Antibody replacements against a DUF2218 protein from Moraxella

The target is a DUF2218 domain-containing protein, or one domain of it: MPKTTIQTNQAARIAKRLTNHFKHKVTVTKTDMGYFVNMAGADVTFTPTDNELHIEYVRNESTDSPERPYDEERLRFVITDHLDRMAGETFEYHWSE

The starting binder is an antibody Fv: VH: QVQLQESGAEVMKPGASVKISCKATGYSITRSYMEWMKQRPGGGLEYIGEIHLGFFMAYYNEKFKGKATFTADTSSNTAYMQLSSLTSEDSAVYYCARRTVSSHYWGQGTTLTVSS VL: DIELTQSPATLSVTPGDSVSLSCRASQSVSDFLHWYQQKSHEPPRLLIKYANRLQSGIPSRFSGSGSGTDFTLSINSVETEDFGMYFCGQSEYEPHTFGGGTKLEIK

Predicted structure:
């Protein structure tokens, strides 16, 4: 399961901004630990803590777009681009399995 | 070296539709949102909305729902905004734009005049 | 929608004067408030991003301050190329919104 973690003491606020932004565009579900977002072809989880924001996703072929083939690099870029925009700063991302 | 080149000025009659283009160079429009703004004479700026063309994620300001429609041709790296059912209230300069953390890139503007 | 109220509407100054332009938000926009300059027949140009960060290529006589609801753009020793319109804009909430502008004109 691909995941990345950013170091921030604003994790809850960034996640809240992300949900306000995404909920006009895609399905967002609040969970006990954070937020679950249904992107076309992947399900993404955002988990804020006091000093970190944890991001992970899993492939979901049942939600693939017939018009746009799944592209993992594009998904990662969309996630990180949105995170930077909602934080107002550029983070360095390291994805691990 | 991001640049946004908009289509030329338009003069239209009430009730018509118009399609404004925004050709991007220096990046792929599928990787980012394209924003659209309206500026009437006298200077007021209004945010029409934005679209992420990589995931077809669009937001329209409530004021412009039913008026504006965002599309694109990704093969030419060009975004479009269509304005329908034109009235004199639609006479304005229209901008496309791309905001990043480091900058805010704007097209040169497209002047639309709607007159009977 | 977040209303941004700019004051004064017009500011008449002589080159060399120092000035401050105000932008007040109807609720907190944190530091997601940006300042733009617009000259006749041109698109807006970003001057200050995120309340107080000077945009690359903008002269250091421009500065921004504030957070939350009250923001200020300062111009130290106005130069002749600085005359024009100044807008604030917020990107904390959708729809993004802009102030009505302040016209900086020669006295």
């Amino acid at each position: 399961m691909p995941k990345t973690t950013i170091q921030t003491n604003q994790a809850a606020r960034i996640a809240k901004r992300l949900t306000n932004h995404f909920k006009h565009k895609v399905t967002v579900t609040k969970t006990d630990m954070g937020y679950f977002v249904n992107m076309a072809g992947a399900d993404v989880t955002f988990t804020p803590t006091d000093n970190e924001l944890h991001i992970e996703y899993v492939r979901n072929e049942s939600t693939d777009s017939p018009e746009r083939p799944y592209d993992e690099e594009r998904l990662r870029f969309v996630i990180t681009d949105h995170l930077d925009r909602m934080a107002g700063e550029t983070f360095e991302y390291h994805w691990s399995e | 070296q991001v640049q946004l080149q908009e289509s030329g000025a338009e003069v239209m009659k009430p009730g018509a539709s118009v399609k404004i283009s925004c050709k991007a160079t220096g990046y792929s429009i599928t990787r980012s949102y394209m924003e659209w703004m309206k500026q009437r004479p006298g200077g007021g700026l209004e945010y029409i909305g934005e679209i992420h063309l990589g995931f077809f994620m669009a937001y329209y300001n409530e004021k412009f729902k039913g008026k504006a429609t965002f599309t694109a041709d990704t093969s030419s790296n060009t975004a479009y905004m269509q304005l329908s059912s034109l009235t004199s209230e639609d006479s304005a300069v229209y901008y496309c734009a791309r905001r990043t953390v480091s900058s805010h890139y704007w097209g040169q503007g497209t002047t639309l005049t709607v007159s009977s | 929608d977040i209303e941004l109220t700019q004051s004064p509407a017009t500011l008449s100054v002589t080159p060399g004067d120092s000035v401050s332009l105000s932008c007040r938000a109807s609720q907190s926009v944190s530091d997601f408030l940006h300042w733009y300059q617009q000259k006749s027949h041109e698109p807006p140009r970003l001057l200050i991003k995120y309340a107080n960060r000077l945009q690359s290529g903008i002269p250091s006589r421009f500065s921004g301050s504030g957070s939350g609801t009250d923001f200020t753009l300062s111009i130290n020793s106005v130069e002749t190329e600085d005359f024009g319109m100044y807008f604030c804009g917020q990107s904390e909430y959708e729809p993004h919104t802009f102030g009505g502008g302040t016209k900086l004109e020669i006295k």

The site is mostly helical. It combines basic residues (R13, R17, K25, R74, R85), a hydrophobic patch (F22, V26, M39, V78) and a loop around G88. Binder residues carry H: for the heavy chain or L: for the light, numbered sequentially along each chain, and unprefixed residues are the target's. All structures and binding effects here are model predictions, and experiments might show otherwise.

1. Is H:F55N + L:E94L predicted to help binding, hurt it, or do neither? It hurts greatly. In the starting design, H:F55 in CDR-H2 rests against M39, R74, L75 and V78, while L:E94 in CDR-L3 hydrogen-bonds to H21 and forms a salt bridge with K25. The variant cannot be placed reliably, and either the lost hydrophobic cover or the lost charge could be responsible.

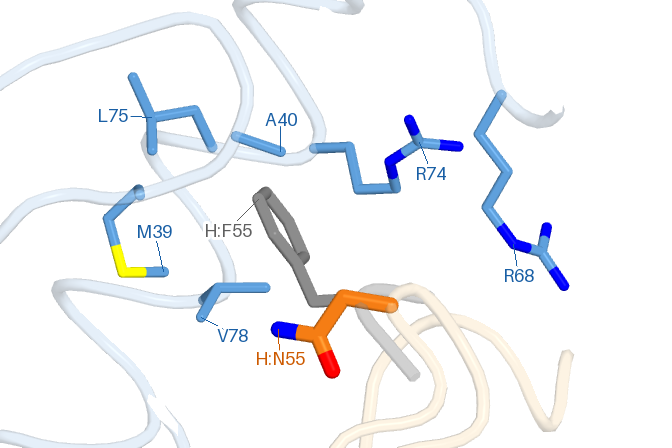
H:F55N near M39, R74, L75 and V78, overlaid on the earlier pose, with the old side chain gray, the new one orange and target residues blue. The close-ups each come from a single predicted structure, whose polar contacts are dashed; the text follows the consensus of the predictions, so the two can differ.

2. Is H:Y33T + H:E50R a predicted improvement or regression? A large regression, with no dependable pose. H:Y33 in CDR-H1 hydrogen-bonds to H21 and H82 and lies against K25 and R85, both salt-bridged to H:E50. Threonine probably lacks the reach, and arginine would face like charges.

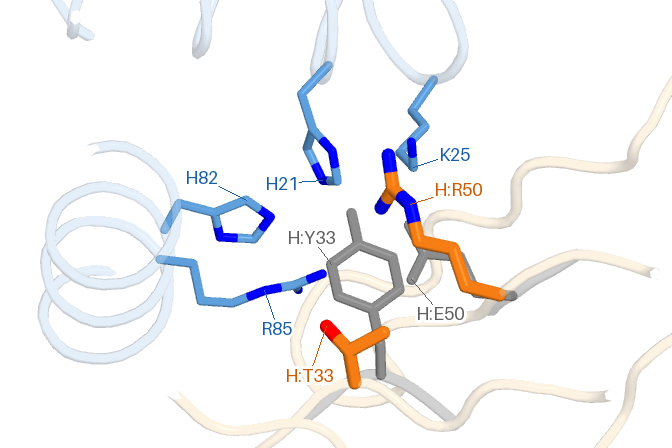
H:Y33T + H:E50R near H21, K25, H82 and R85, overlaid on the earlier pose.

3. Is H:V101S + L:E92Y expected to outperform the working design? No, it falls far short, and its placement is uncertain. The replacements remove a CDR-H3 valine that touches D84 and E89 and a CDR-L3 glutamate paired with R17. Their effects cannot be separated.

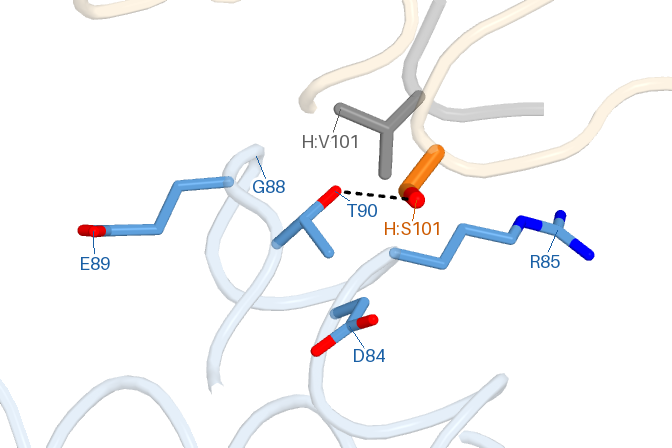
H:V101S with D84, R85, G88 and E89.

4. How does H:T30W + H:V101N rate in the prediction? Neutral, so it is not kept. H:T30 has no stable contact, and tryptophan only grazes R74. H:N101 trades valine's contact with D84 for G88 and hydrogen-bonds to the E89 backbone, while H:H52 settles against H82. This loop seems to tolerate a polar neighbor.

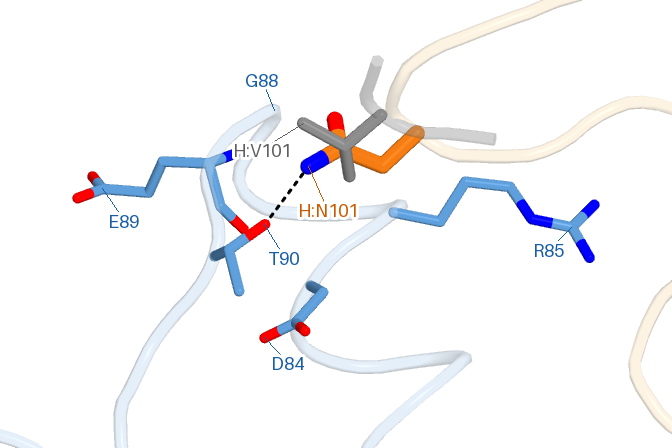
H:V101N with D84, G88, E89 and T90.

5. Does H:H52Y move predicted binding forward or back? Forward, and it becomes the working design. The CDR-H2 histidine hardly reaches V78 and H82, whereas tyrosine lies against both and hydrogen-bonds to D81. The longer ring and its hydroxyl apparently outweigh the loss of a bond from the H:L53 backbone to R68.

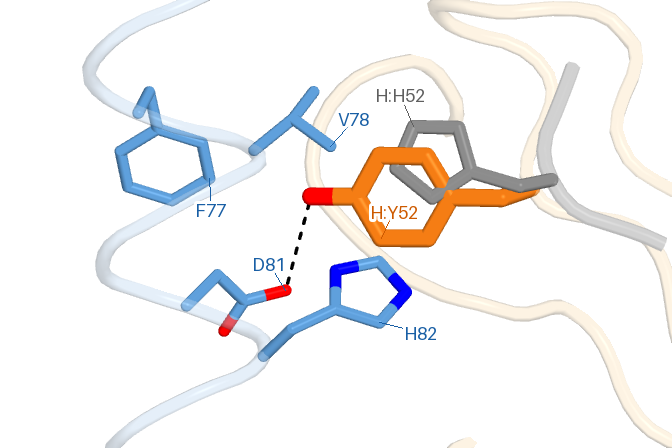
H:H52Y with F77, V78, D81 and H82.

6. Would it be fair to say H:Y33W + H:F55D beats the working design? No, its predicted binding is far worse. Tryptophan stays against H21, H82 and R85 but makes neither of tyrosine's hydrogen bonds. Aspartate gives up phenylalanine's packing around M39, L75 and V78, plausibly because a charge suits that greasy surface poorly. The salt bridge from L:E94 to K25 also goes, and new backbone bonds to R17 do not compensate.

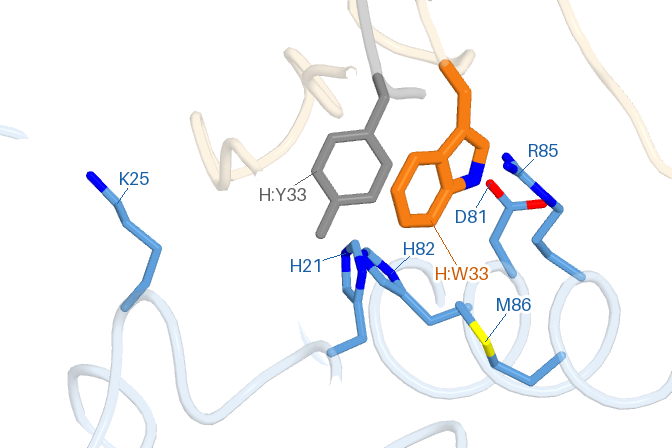
H:Y33W with H21, K25, H82 and R85.

7. Does H:F56W help, hurt, or leave predicted binding alone? It makes little difference and is set aside. Phenylalanine leans on E67 and R68, and tryptophan on R68 alone, so the larger ring finds no new partner in this pose.

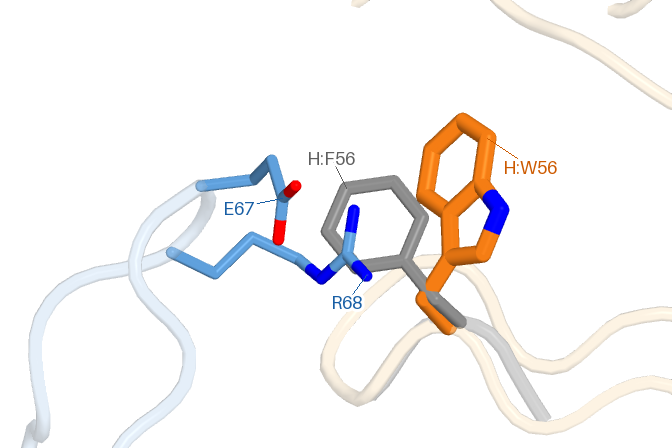
H:F56W with E67 and R68.

8. Is L:S91T modelled as an improvement or a regression? Neither; it performs on par and is not adopted. This CDR-L3 serine has no lasting contact, and threonine merely brushes H21, probably too lightly to matter.

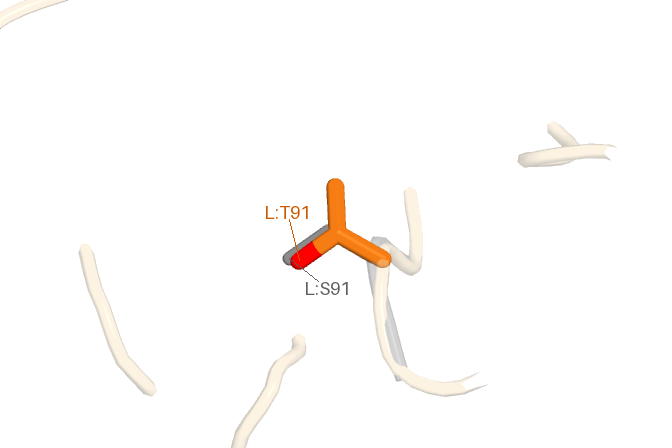
L:S91T, with no target residue close enough to draw.

9. Is L:F32Q + L:E92D predicted to surpass the working design? No, it underperforms. In CDR-L1, glutamine keeps phenylalanine's contact with R17 but loses M86. The shorter aspartate retains the R17 salt bridge without glutamate's packing. L:S30 gains a hydrogen bond to R17, but the reduced nonpolar contact seems to count for more.

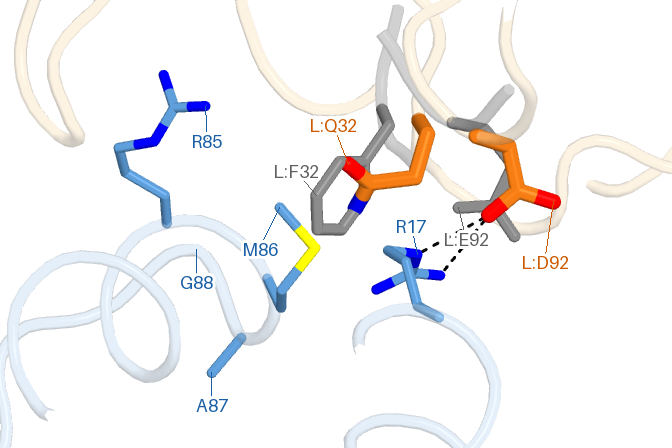
L:F32Q + L:E92D with R17, M86, A87 and G88.

10. What is the predicted effect of H:M57A + L:E94L: helpful, harmful or neutral? Helpful, and both are carried forward. Alanine vacates methionine's place against F22, K25 and M39, and H:F56 leaves R68 for that patch. Leucine exchanges glutamate's polar bonds for packing on H21 and H24. H:Y33 gains a hydrogen bond to K25 and the heavy-chain backbone gains bonds to R74, though H:E50 loses its bridge to R85. Neither replacement can take sole credit, but leucine's acceptability here points to H:F55N as the likelier problem in step 1.

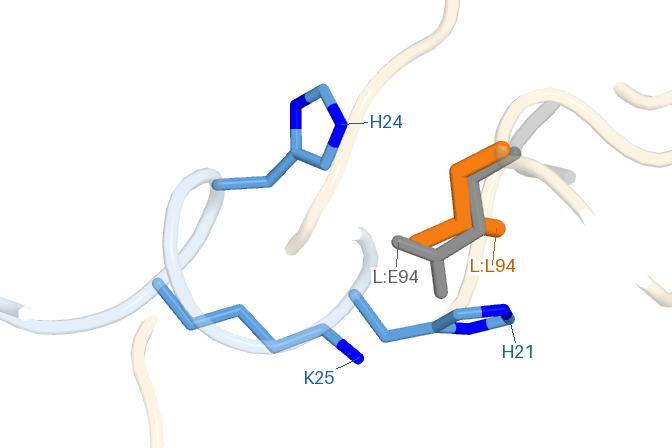
L:E94L with H21, H24 and K25.

11. For computed binding, is H:Y33F + L:S30D an advance or a setback? A large setback, leaving no trustworthy pose. Phenylalanine lacks the hydroxyl that bonds to K25 and H82, while L:S30 only skims R13 and R17. The hydroxyl is the more obvious loss, although the new aspartate may contribute.

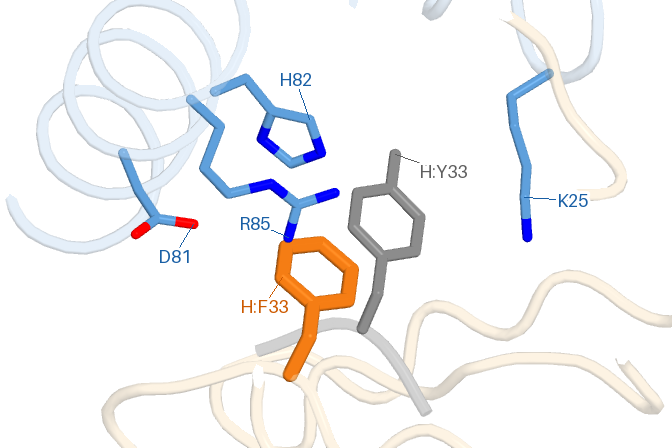
H:Y33F with K25, D81, H82 and R85.

12. Can H:E50K + H:Y52H be said to outdo the working design? No, it is predicted to do far worse, and no convincing pose emerges. Histidine undoes the gain of step 5, including the D81 bond, and lysine replaces the salt bridge to K25 with likely repulsion. The starting design accommodates histidine, so the charge reversal is the stronger suspect.

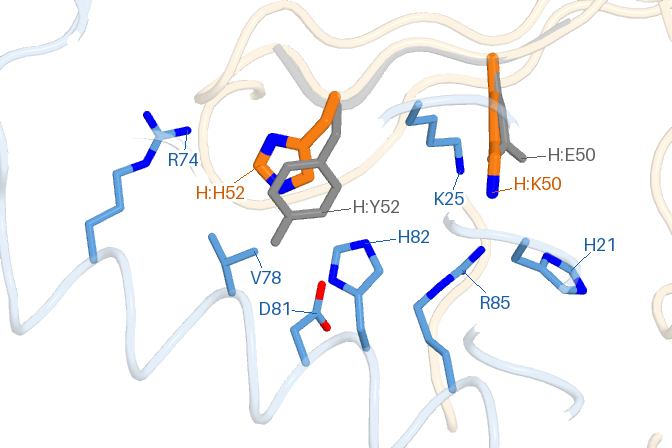
H:E50K + H:Y52H near K25, V78, D81 and H82, overlaid on the earlier pose.

13. Should H:F55M + H:F56W be expected to help, hurt, or change nothing? It helps, and the pair joins the working design. Beforehand, H:F55 covers M39, R74, L75 and V78, with H:F56 on F22, K25, V26, M39 and V78. Now flexible methionine fills the patch of F22, V26, M39, V78 and H82, and tryptophan lies across A40, R68, P69 and R74. H:R31 gains a salt bridge with E73, while H:T30 and H:L53 lose their backbone bonds to R74. Tryptophan alone is neutral in step 7, so its value may depend on its neighbors.

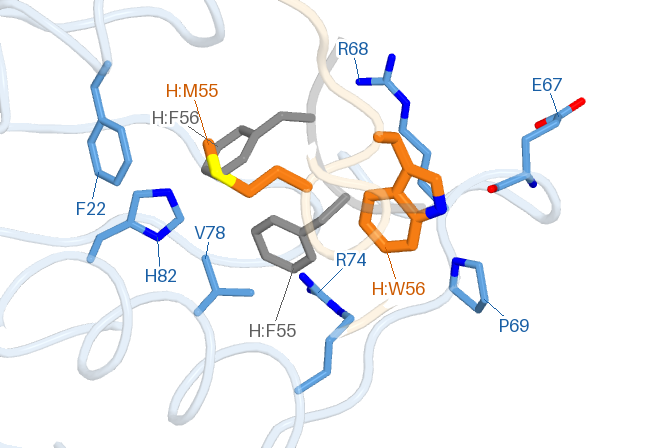
H:F55M + H:F56W with F22, R68, P69, R74, V78 and H82.

14. Is H:G54S a gain or a loss in predicted binding? A loss. Glycine's backbone hydrogen-bonds to R74, whereas serine only rests against it. H:R31 loses E73 and H:R99 loses its backbone bond to R85, despite new salt bridges from H:E35 and H:E50 to R85. The loop may need glycine's conformational freedom.

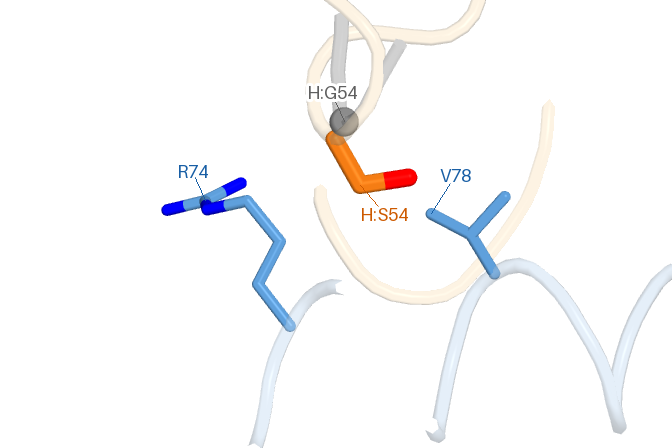
H:G54S with R74 and V78.

15. Does H:R99K + L:R53I come out ahead in the prediction? No, it is far behind and has no reliable placement. H:R99 in CDR-H3 makes a backbone hydrogen bond with R85, and L:R53 in CDR-L2 bonds to the G88 backbone. Isoleucine's side chain cannot make such a bond, and lysine is shorter than arginine, but neither is tested alone.

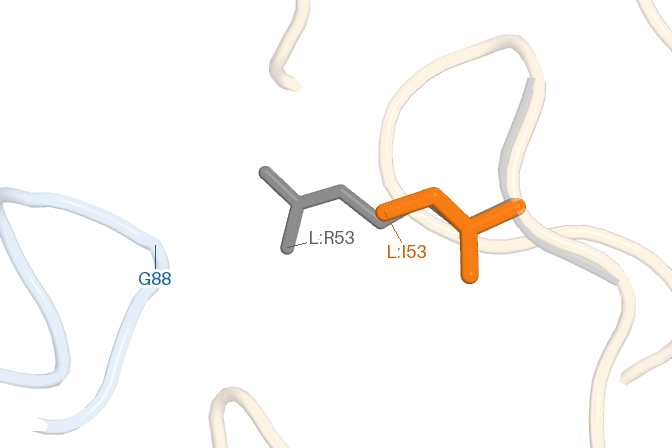
L:R53I near G88, overlaid on the earlier pose.

16. Is L:D31Y computed to be helpful, harmful or neutral? Very harmful. The CDR-L1 aspartate has no steady partner, and tyrosine adds a hydrogen bond to the A87 backbone, while the L:S91 backbone bonds to R17. Across the interface, however, H:R31 loses E73, H:G54 loses R74 and H:W56 loses A40. The bulky ring may shift the whole antibody.

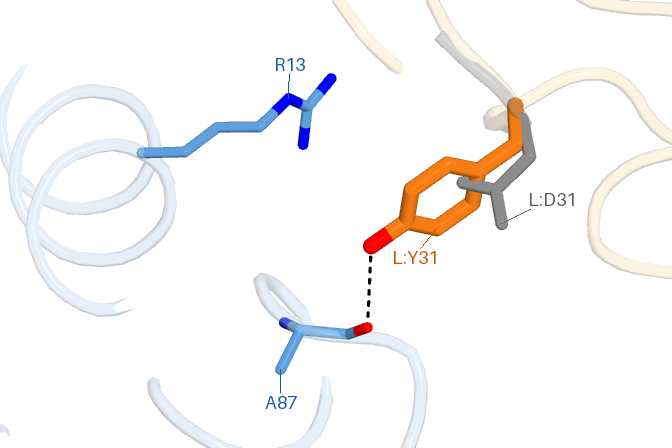
L:D31Y with R13 and A87.

17. Is H:M55D + L:D31S expected to improve on the working design or regress? It regresses sharply. Aspartate abandons methionine's hydrophobic patch and makes only a backbone hydrogen bond with R68. The same three heavy-chain contacts vanish as in step 16. L:31 has no stable contact before or after, so lost packing is the likelier cause, though removing L:D31 may also matter.

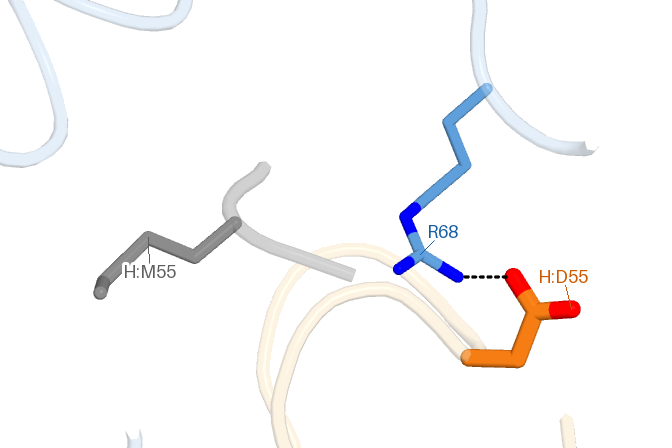
H:M55D with R68, the old binder overlaid on the new pose.

The best design comes from step 13 and carries H:H52Y + H:F55M + H:F56W + H:M57A + L:E94L. It is predicted to bind far better than the start, with a confidently modelled interface.

Its sequence is: VH: QVQLQESGAEVMKPGASVKISCKATGYSITRSYMEWMKQRPGGGLEYIGEIYLGMWAAYYNEKFKGKATFTADTSSNTAYMQLSSLTSEDSAVYYCARRTVSSHYWGQGTTLTVSS VL: DIELTQSPATLSVTPGDSVSLSCRASQSVSDFLHWYQQKSHEPPRLLIKYANRLQSGIPSRFSGSGSGTDFTLSINSVETEDFGMYFCGQSEYLPHTFGGGTKLEIK

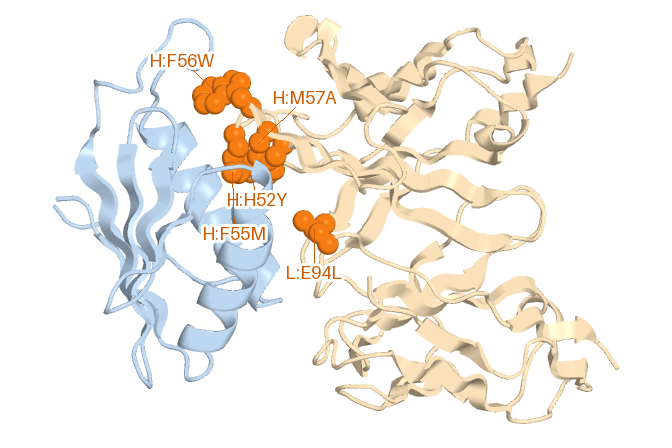
The final complex, with the target pale blue, the binder pale orange and side chains that differ from the start as orange spheres.

The predictions favor a binder centered on CDR-H2: a hydrophobic side chain such as methionine at H:55 for the F22, V26, M39 and V78 patch, tyrosine at H:52 to reach D81, and glycine at H:54 beside R74. Tryptophan at H:56, alanine at H:57 and leucine at L:94 suit this arrangement, though each succeeds only as part of a pair.

Around that core, they favor H:Y33 bonding to K25 and H82, glutamates at H:50 and L:92 facing K25 and R17, and L:F32 against M86. H:R31 at E73, H:R99 at R85 and L:R53 at G88 complete the rim. They disfavor asparagine or aspartate at H:55, positive charge at H:50 and replacing H:Y33, all judged from paired replacements, as well as serine at H:54 and tyrosine at L:31, each unfavorable alone.